# Recognition of a PTS EIIA type-2 domain by a minibinder

The target is a PTS EIIA type-2 domain-containing protein from Bacillales, and the sequence used may be just one domain of it. Its binding site, formed mainly by helices and loops, is addressed here by a 77-residue minibinder.

Target sequence: MLKQFVHDNLVFLDKEYKDFEDVLSHVMKTLINENYAEKDFEEALLIREKEFPTGLQLDGYAVAIPHGGSQYVKQDFISMVTLKNPIFMNRMDNPEESLAIDILFIIGFGKSDTHLQCLKQLMGLIQDPKVIEDLRKGTSIMSVL

Starting binder: MSKVLKNYFEELKSKIKNEEVKESVEKAEKIVDESPKKENVYLMLLLLSYLVSIYPEDKTLKRLVKKIYSNNLAPLN

Computed backbone of the complex, before any changes:
């Protein structure tokens, strides 16, 4: 269930960041301080995104779902970031394509048999353009779950 | 599911020795085999990359999953 991994202190709304590295460096401050992840999660995630891009081209919009660094996760989490100006990230099913991303779901999941269901629920959530529009407006992700 | 993608999964299943990993690969395959919609292709890719993350020492898994990622899957939708 998504609700148990989404926390208000990991929601970052309407930010101005230059690129994914910049986004992640700011999120990492909270991840470390609140014991969600070890420091090495940052580099692991940057390398992972380059190897396995997570940009999703949906019907009329795009989101990214960066994930990885499972060995550095202390508590399973999903962090949501919305951006005033989009950043560019490569497309998951066509990595040579660059997408304009203004909503990211940064995922720190360790090994668990139940995480497939959580990932499936997230995929369903982001396929709903009404949900995405509400999240862009600042509606709490907790209220859409 | 495309013939190319089926061949990649057959290679994965034949070369992966860890039964826990093999079971998870089979779950990823079933997602797309049951319904090859774009959302299920994305979910399959997400699960495979997640498996690479939780089994970082399995170099065969990583290499084969990268082959699936390198195949342009966008036309499937």
């Amino acid at each position: 269930m998504l609700k148990q991994f989404v926390h208000d202190n990991l929601v970052f709304l309407d930010k101005e960041y230059k690129d994914f590295e910049d986004v992640l460096s700011h999120v990492m401050k909270t991840l470390i301080n609140e014991n969600y992840a070890e420091k090495d999660f940052e580099e692991a995630l940057l390398i992972r995104e380059k190897e396995f891009p997570t940009g999703l081209q949906l019907d009329g919009y795009a989101v990214a779902i960066p994930h990885g660094g499972s060995q550095y996760v202390k508590q399973d989490f999903i962090s949501m970031v919305t951006l005033k100006n989009p950043i560019f990230m490569n497309r998951m099913d066509n990595p040579e394509e660059s997408l304009a991303i203004d909503i990211l779901f940064i995922i720190g999941f360790g090994k668990s048999d139940t995480h497939l269901q959580c990932l499936k629920q997230l995929m369903g959530l982001i396929q709903d353009p009404k949900v995405i529009e509400d999240l862009r407006k600042g509606t709490s992700i907790m209220s859409v779950l | 599911m495309s013939k190319v993608l089926k061949n990649y999964f057959e290679e994965l299943k034949s070369k992966i020795k860890n039964e826990e990993v093999k079971e998870s690969v089979e779950k990823a395959e079933k997602i797309v085999d049951e319904s090859p919609k774009k959302e299920n292709v994305y979910l399959m890719l997400l699960l495979l990359s997640y498996l690479v993350s939780i089994y970082p020492e399995d170099k065969t898994l990583k290499r084969l999953v990268k082959k699936i990622y390198s195949n342009n899957l966008a036309p499937l939708n």

The site combines nonpolar residues (Phe52, Leu56, Met92, Leu116, Leu119, Met123) with polar ones (His67, Ser70, Asp93, His115). Binder helix 3 makes most of the contacts, joined by helices 2 and 4 and the C-terminal tail. All structures and outcomes here are computational predictions, unconfirmed by experiment.

## Trial 1: Y50M + V52A + A74E

Y50M + V52A + A74E is predicted to be deleterious, so the starting design remains the running best. Binder Met50 still meets target Phe109 and Leu119 but lacks the tyrosine's hydrogen bonds to His115 and the Gly110 and Ser112 backbones. Binder Ala52 loses target Phe52, and Glu74 in the tail loses target Asp93. Any of these losses could contribute.

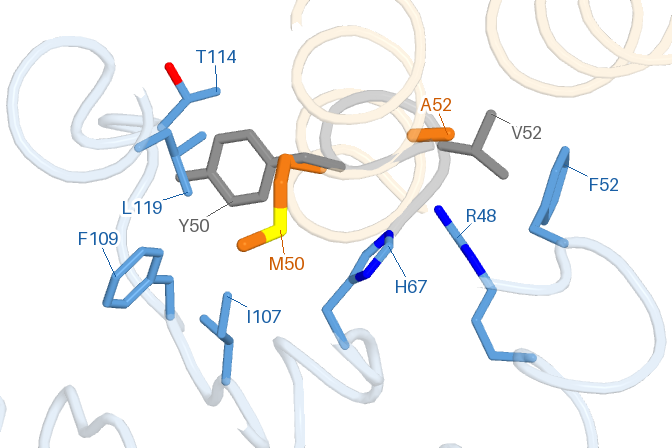
Y50M and V52A near target Arg48, Phe52, His67, Phe109 and Leu119, with old side chains gray, new ones orange and target residues blue. The close-ups each come from a single predicted structure, whose polar contacts are dashed; the text counts only contacts that most of the models share.

## Trial 2: L46V + S53G + I54A

The predicted effect of L46V + S53G + I54A is neutral, and the edits are not kept. All shorten side chains on binder helix 3. Val46 trades target Ile65 and Leu119 for Met92, Gly53 gives up hydrogen bonds to target Gly69 and Ser70, and Ala54 disengages. New contacts elsewhere, including binder Ile31 with target Leu116, may compensate.

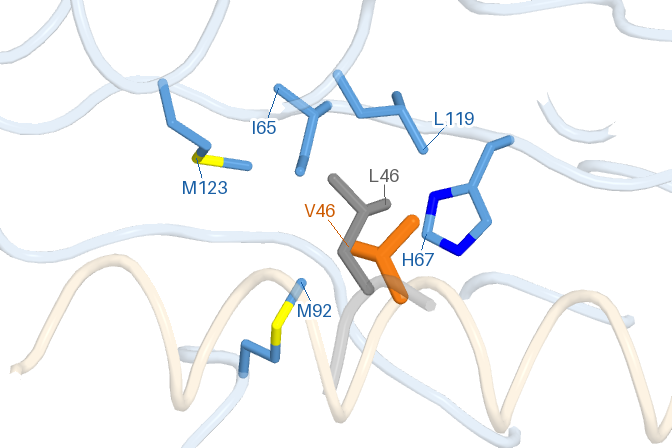
L46V beside target Ile65, His67, Met92, Leu119 and Met123.

## Trial 3: Y42T + I54M + A74S

Together, Y42T + I54M + A74S are predicted to be deleterious and are dropped. On binder helix 3, Thr42 retains target Leu56 and Met123 but loses Leu58, Met92 and the hydrogen bonds to Gln57 and Asp93. Binder Met54 gains a backbone hydrogen bond to target Lys111, while binder Ser74 only grazes Asp93. The separate effects cannot be resolved.

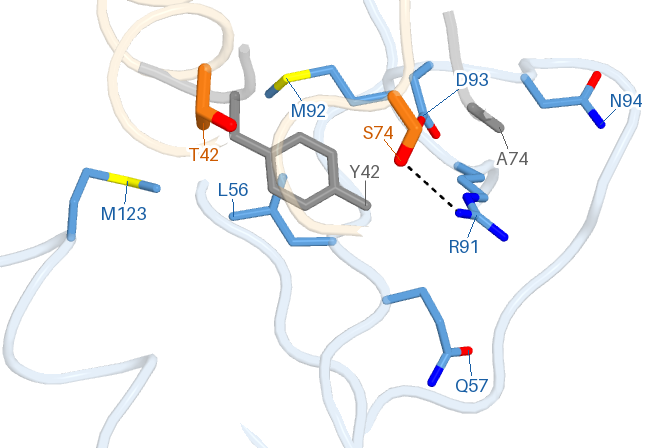
Y42T and A74S with target Leu56, Gln57, Met92, Asp93 and Met123.

## Trial 4: L45E

L45E is predicted to be deleterious, leaving the running best unchanged. Leu45 on binder helix 3 rests against target Met92 and Asp93. Glutamate loses the methionine contact and brings a negative charge close to the aspartate, so poorer packing and repulsion are both plausible causes.

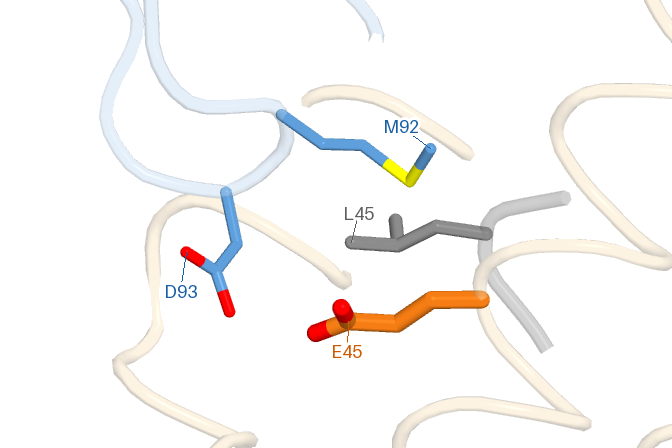
L45E next to target Met92 and Asp93.

## Trial 5: N77Q

For N77Q the prediction is neutral, and asparagine stays. The binder's terminal residue has no stable partner beforehand, whereas the longer glutamine hydrogen-bonds to target Asp93. A bond at a chain end may gain too little to repay the cost of ordering it and displacing water.

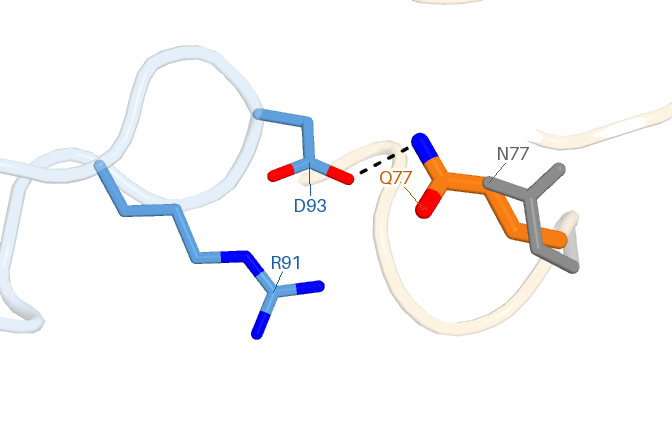
N77Q with target Arg91 and Asp93.

## Trial 6: Y42N + L47M + K62E

Y42N + L47M + K62E is predicted to be beneficial and becomes the running best. Binder Asn42 keeps target Leu56 and Met92 but sheds the tyrosine's hydrogen bonds, and binder Met47 meets target Leu116 as leucine does. On binder helix 4, Glu62 replaces a salt bridge to target Glu51 with a like-charge pairing. Elsewhere, binder Lys66 and Tyr69 gain contacts with target Glu51 and Pro53, respectively. The contacts do not readily explain the improvement, and no single edit can be credited.

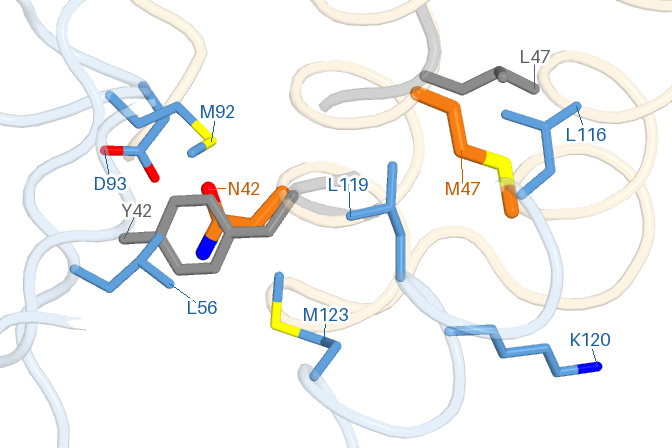
Y42N and L47M among target Leu56, Met92, Asp93, Leu116 and Met123.

## Trial 7: V65T

V65T is predicted to be neutral and is not adopted. Threonine resembles valine in shape and preserves this contact between binder helix 4 and target Phe52, which may explain why the added hydroxyl is tolerated.

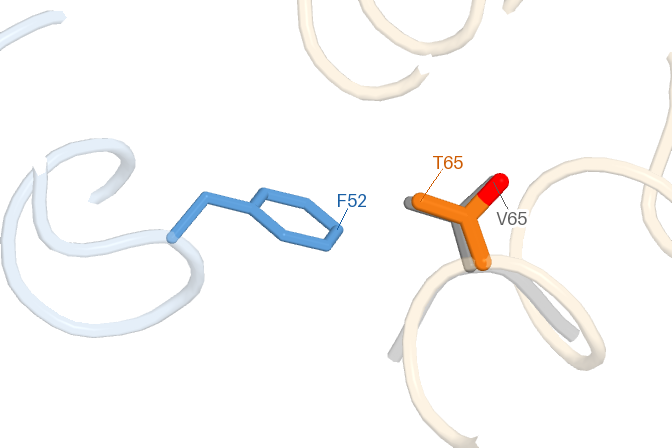
V65T against target Phe52.

## Trial 8: Y55W

A neutral outcome is predicted for Y55W, so tyrosine is retained. In the loop after binder helix 3, either aromatic side chain lies against target Lys111. The larger ring finds no additional partner.

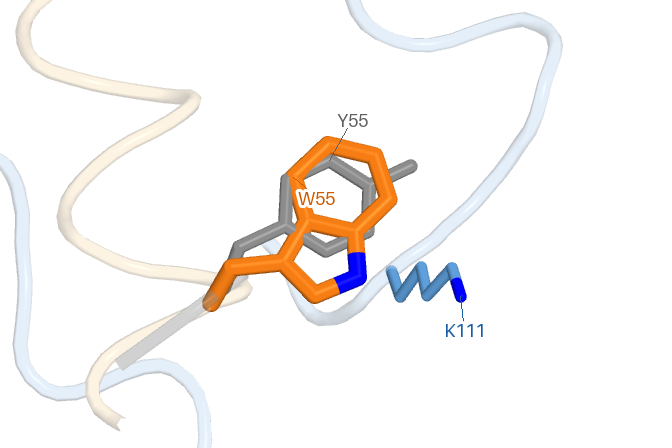
Y55W beside target Lys111.

## Trial 9: L48G

L48G is predicted to be beneficial and joins the running best. Neither residue at this position of binder helix 3 makes a lasting target contact, and glycine usually destabilizes helices, so the local chemistry offers no explanation. Binder Ile31 does gain contact with target Leu116, while binder Asn42 loses Met92. Removing the leucine may let the helices settle differently.

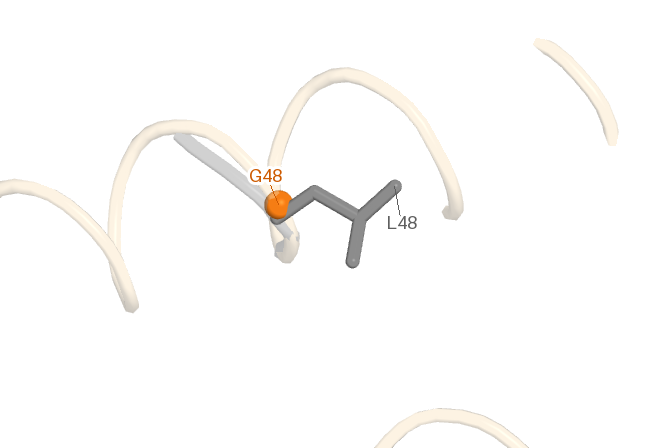
L48G, with no target residue near enough to draw.

## Trial 10: A74E

On its own, A74E is predicted to be deleterious and is discarded. Binder Ala74 forms a backbone-to-backbone hydrogen bond with target Asp93. With glutamate this disappears, as do the bonds from binder Leu73 and Asn77 to the same aspartate. Repulsion between the carboxylates probably displaces the tail.

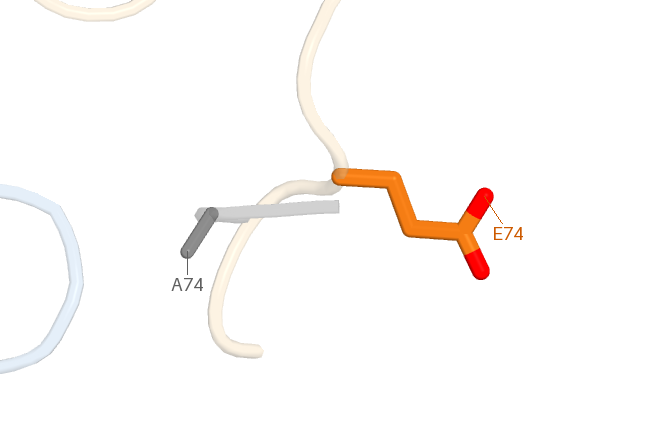
A74E, with the old binder overlaid on the new pose and no target residue close enough to show.

## Trial 11: E39V

The prediction for E39V is deleterious, and glutamate stays. Near the start of binder helix 3, Glu39 lies against target Met123 and Gln127, whereas valine reaches only Met123. New hydrogen bonds from binder Lys38 and Asn42 to Gln127 apparently do not offset the losses, which include the bond from binder Tyr50 to target Gly110.

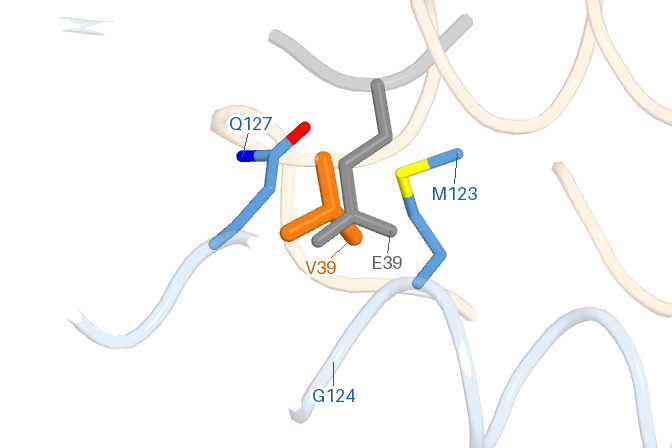
E39V near target Met123, Gly124 and Gln127.

## Trial 12: L45Y + L73I + A74R

L45Y + L73I + A74R is predicted to be deleterious and is set aside. Binder Tyr45 keeps the leucine's partners, target Met92 and Asp93. Binder Arg74 forms a salt bridge with Asp93 but approaches the positive target Arg91, and both edited tail residues lose their backbone bonds to Asp93. A salt bridge may be a poor substitute for that pairing, although the edits are not isolated.

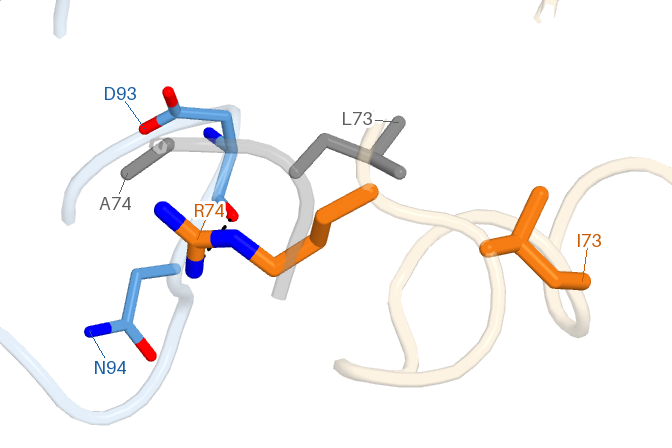
A74R and L73I near target Asp93 and Asn94, with the old binder overlaid on the new pose.

## Trial 13: E39A

E39A is predicted to be deleterious, and the running best stands. Alanine loses target Met123 and only brushes Gln127. As with valine, binder Ser49 loses target Phe52 and binder Tyr50 loses its bond to target Gly110. This shared pattern suggests that the longer glutamate helps position helix 3.

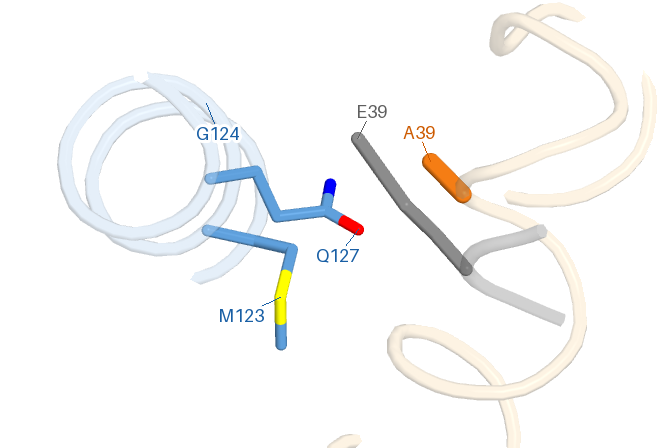
E39A with target Met123, Gly124 and Gln127.

## Trial 14: I31F + L51F + I54M

A strongly deleterious effect is predicted for I31F + L51F + I54M, and none of the edits is kept. Yet each binder residue extends its reach: Phe31 adds target Gln117, Phe51 settles against target Leu116, and Met54 adds target Ser112 and Asp113. Meanwhile binder Glu39, Leu45 and Tyr50 lose their respective links to target Met123, Met92 and Gly110. Added bulk around Leu116 may shift the rest of the interface.

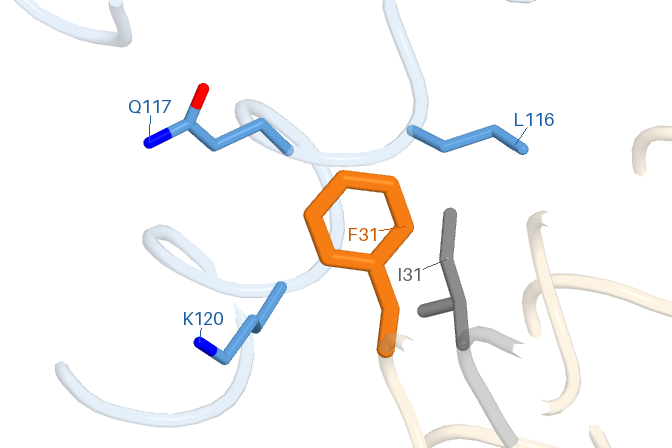
I31F beside target Leu116, Gln117 and Lys120.

## Trial 15: K27R + V65A + N72I

K27R + V65A + N72I is predicted to be deleterious and is not carried forward. Arg27 on binder helix 2 preserves the salt bridge to target Asp113. Binder Ala65 no longer reaches target Phe52, and binder Ile72 loses target Asn94. These losses are plausible causes, though neither is tested alone.

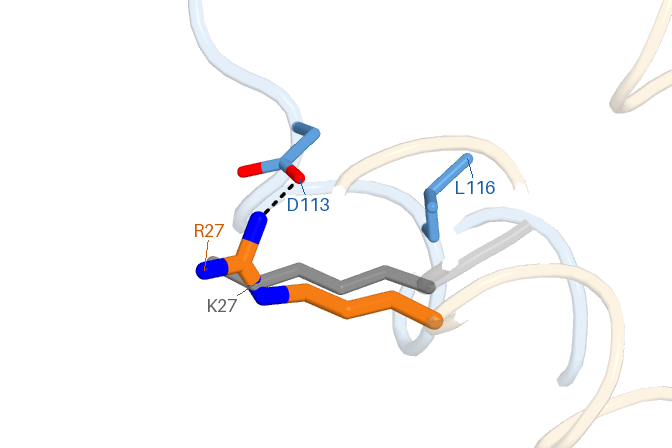
K27R with target Asp113 and Leu116.

## Trial 16: I31K

I31K is predicted to be strongly deleterious, so isoleucine remains. Ile31 on binder helix 2 nestles against target Leu116 and Lys120, while lysine holds no stable contact. A positive charge probably suits neither the nonpolar leucine nor the like-charged Lys120.

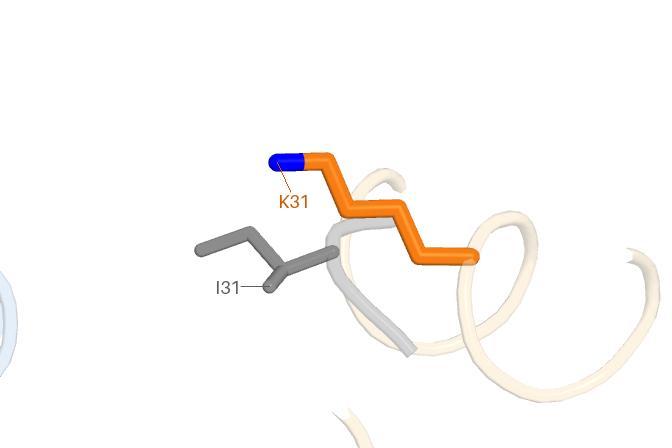
I31K, with the old binder superposed on the new pose and no target residue within drawing range.

## The resulting design

The overall best is the design from trial 9, carrying Y42N + L47M + L48G + K62E. It is predicted to be far better than the start, and its interface is modelled with confidence.

Final binder: MSKVLKNYFEELKSKIKNEEVKESVEKAEKIVDESPKKENVNLMLLMGSYLVSIYPEDKTLERLVKKIYSNNLAPLN

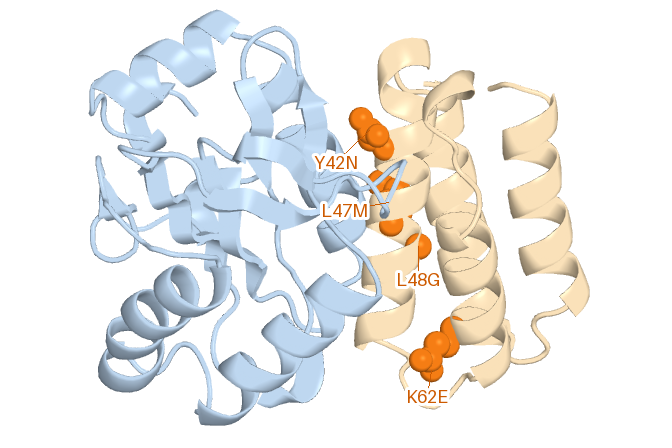
The whole final complex, with the target pale blue, the binder pale orange and side chains that differ from the start as orange spheres.

## What the target wants from a binder

The predictions favor a central helix combining nonpolar packing with well-placed hydroxyls. Binder Leu43, Leu45, Leu46 and Met47 cover target Met92, Leu116, Leu119 and Met123. Binder Ser49 and Tyr50 hydrogen-bond to target His67 and His115, respectively. At binder position 39, glutamate is preferred to valine or alanine, and at 48, glycine to leucine. Asn42, Met47 and Glu62 are supported only as a group.

Around that helix, the favored binder offers a nonpolar Ile31 to target Leu116, valine or threonine at 65 to target Phe52, and a tail with a small Ala74 whose backbone pairs with target Asp93. Binder position 55 accepts tyrosine or tryptophan, and positions 46, 53 and 54 tolerate being shortened together.

The predictions disfavor glutamate at binder positions 45 and 74, both near target Asp93. They weigh most heavily against lysine at binder position 31 and the combined larger side chains at 31, 51 and 54.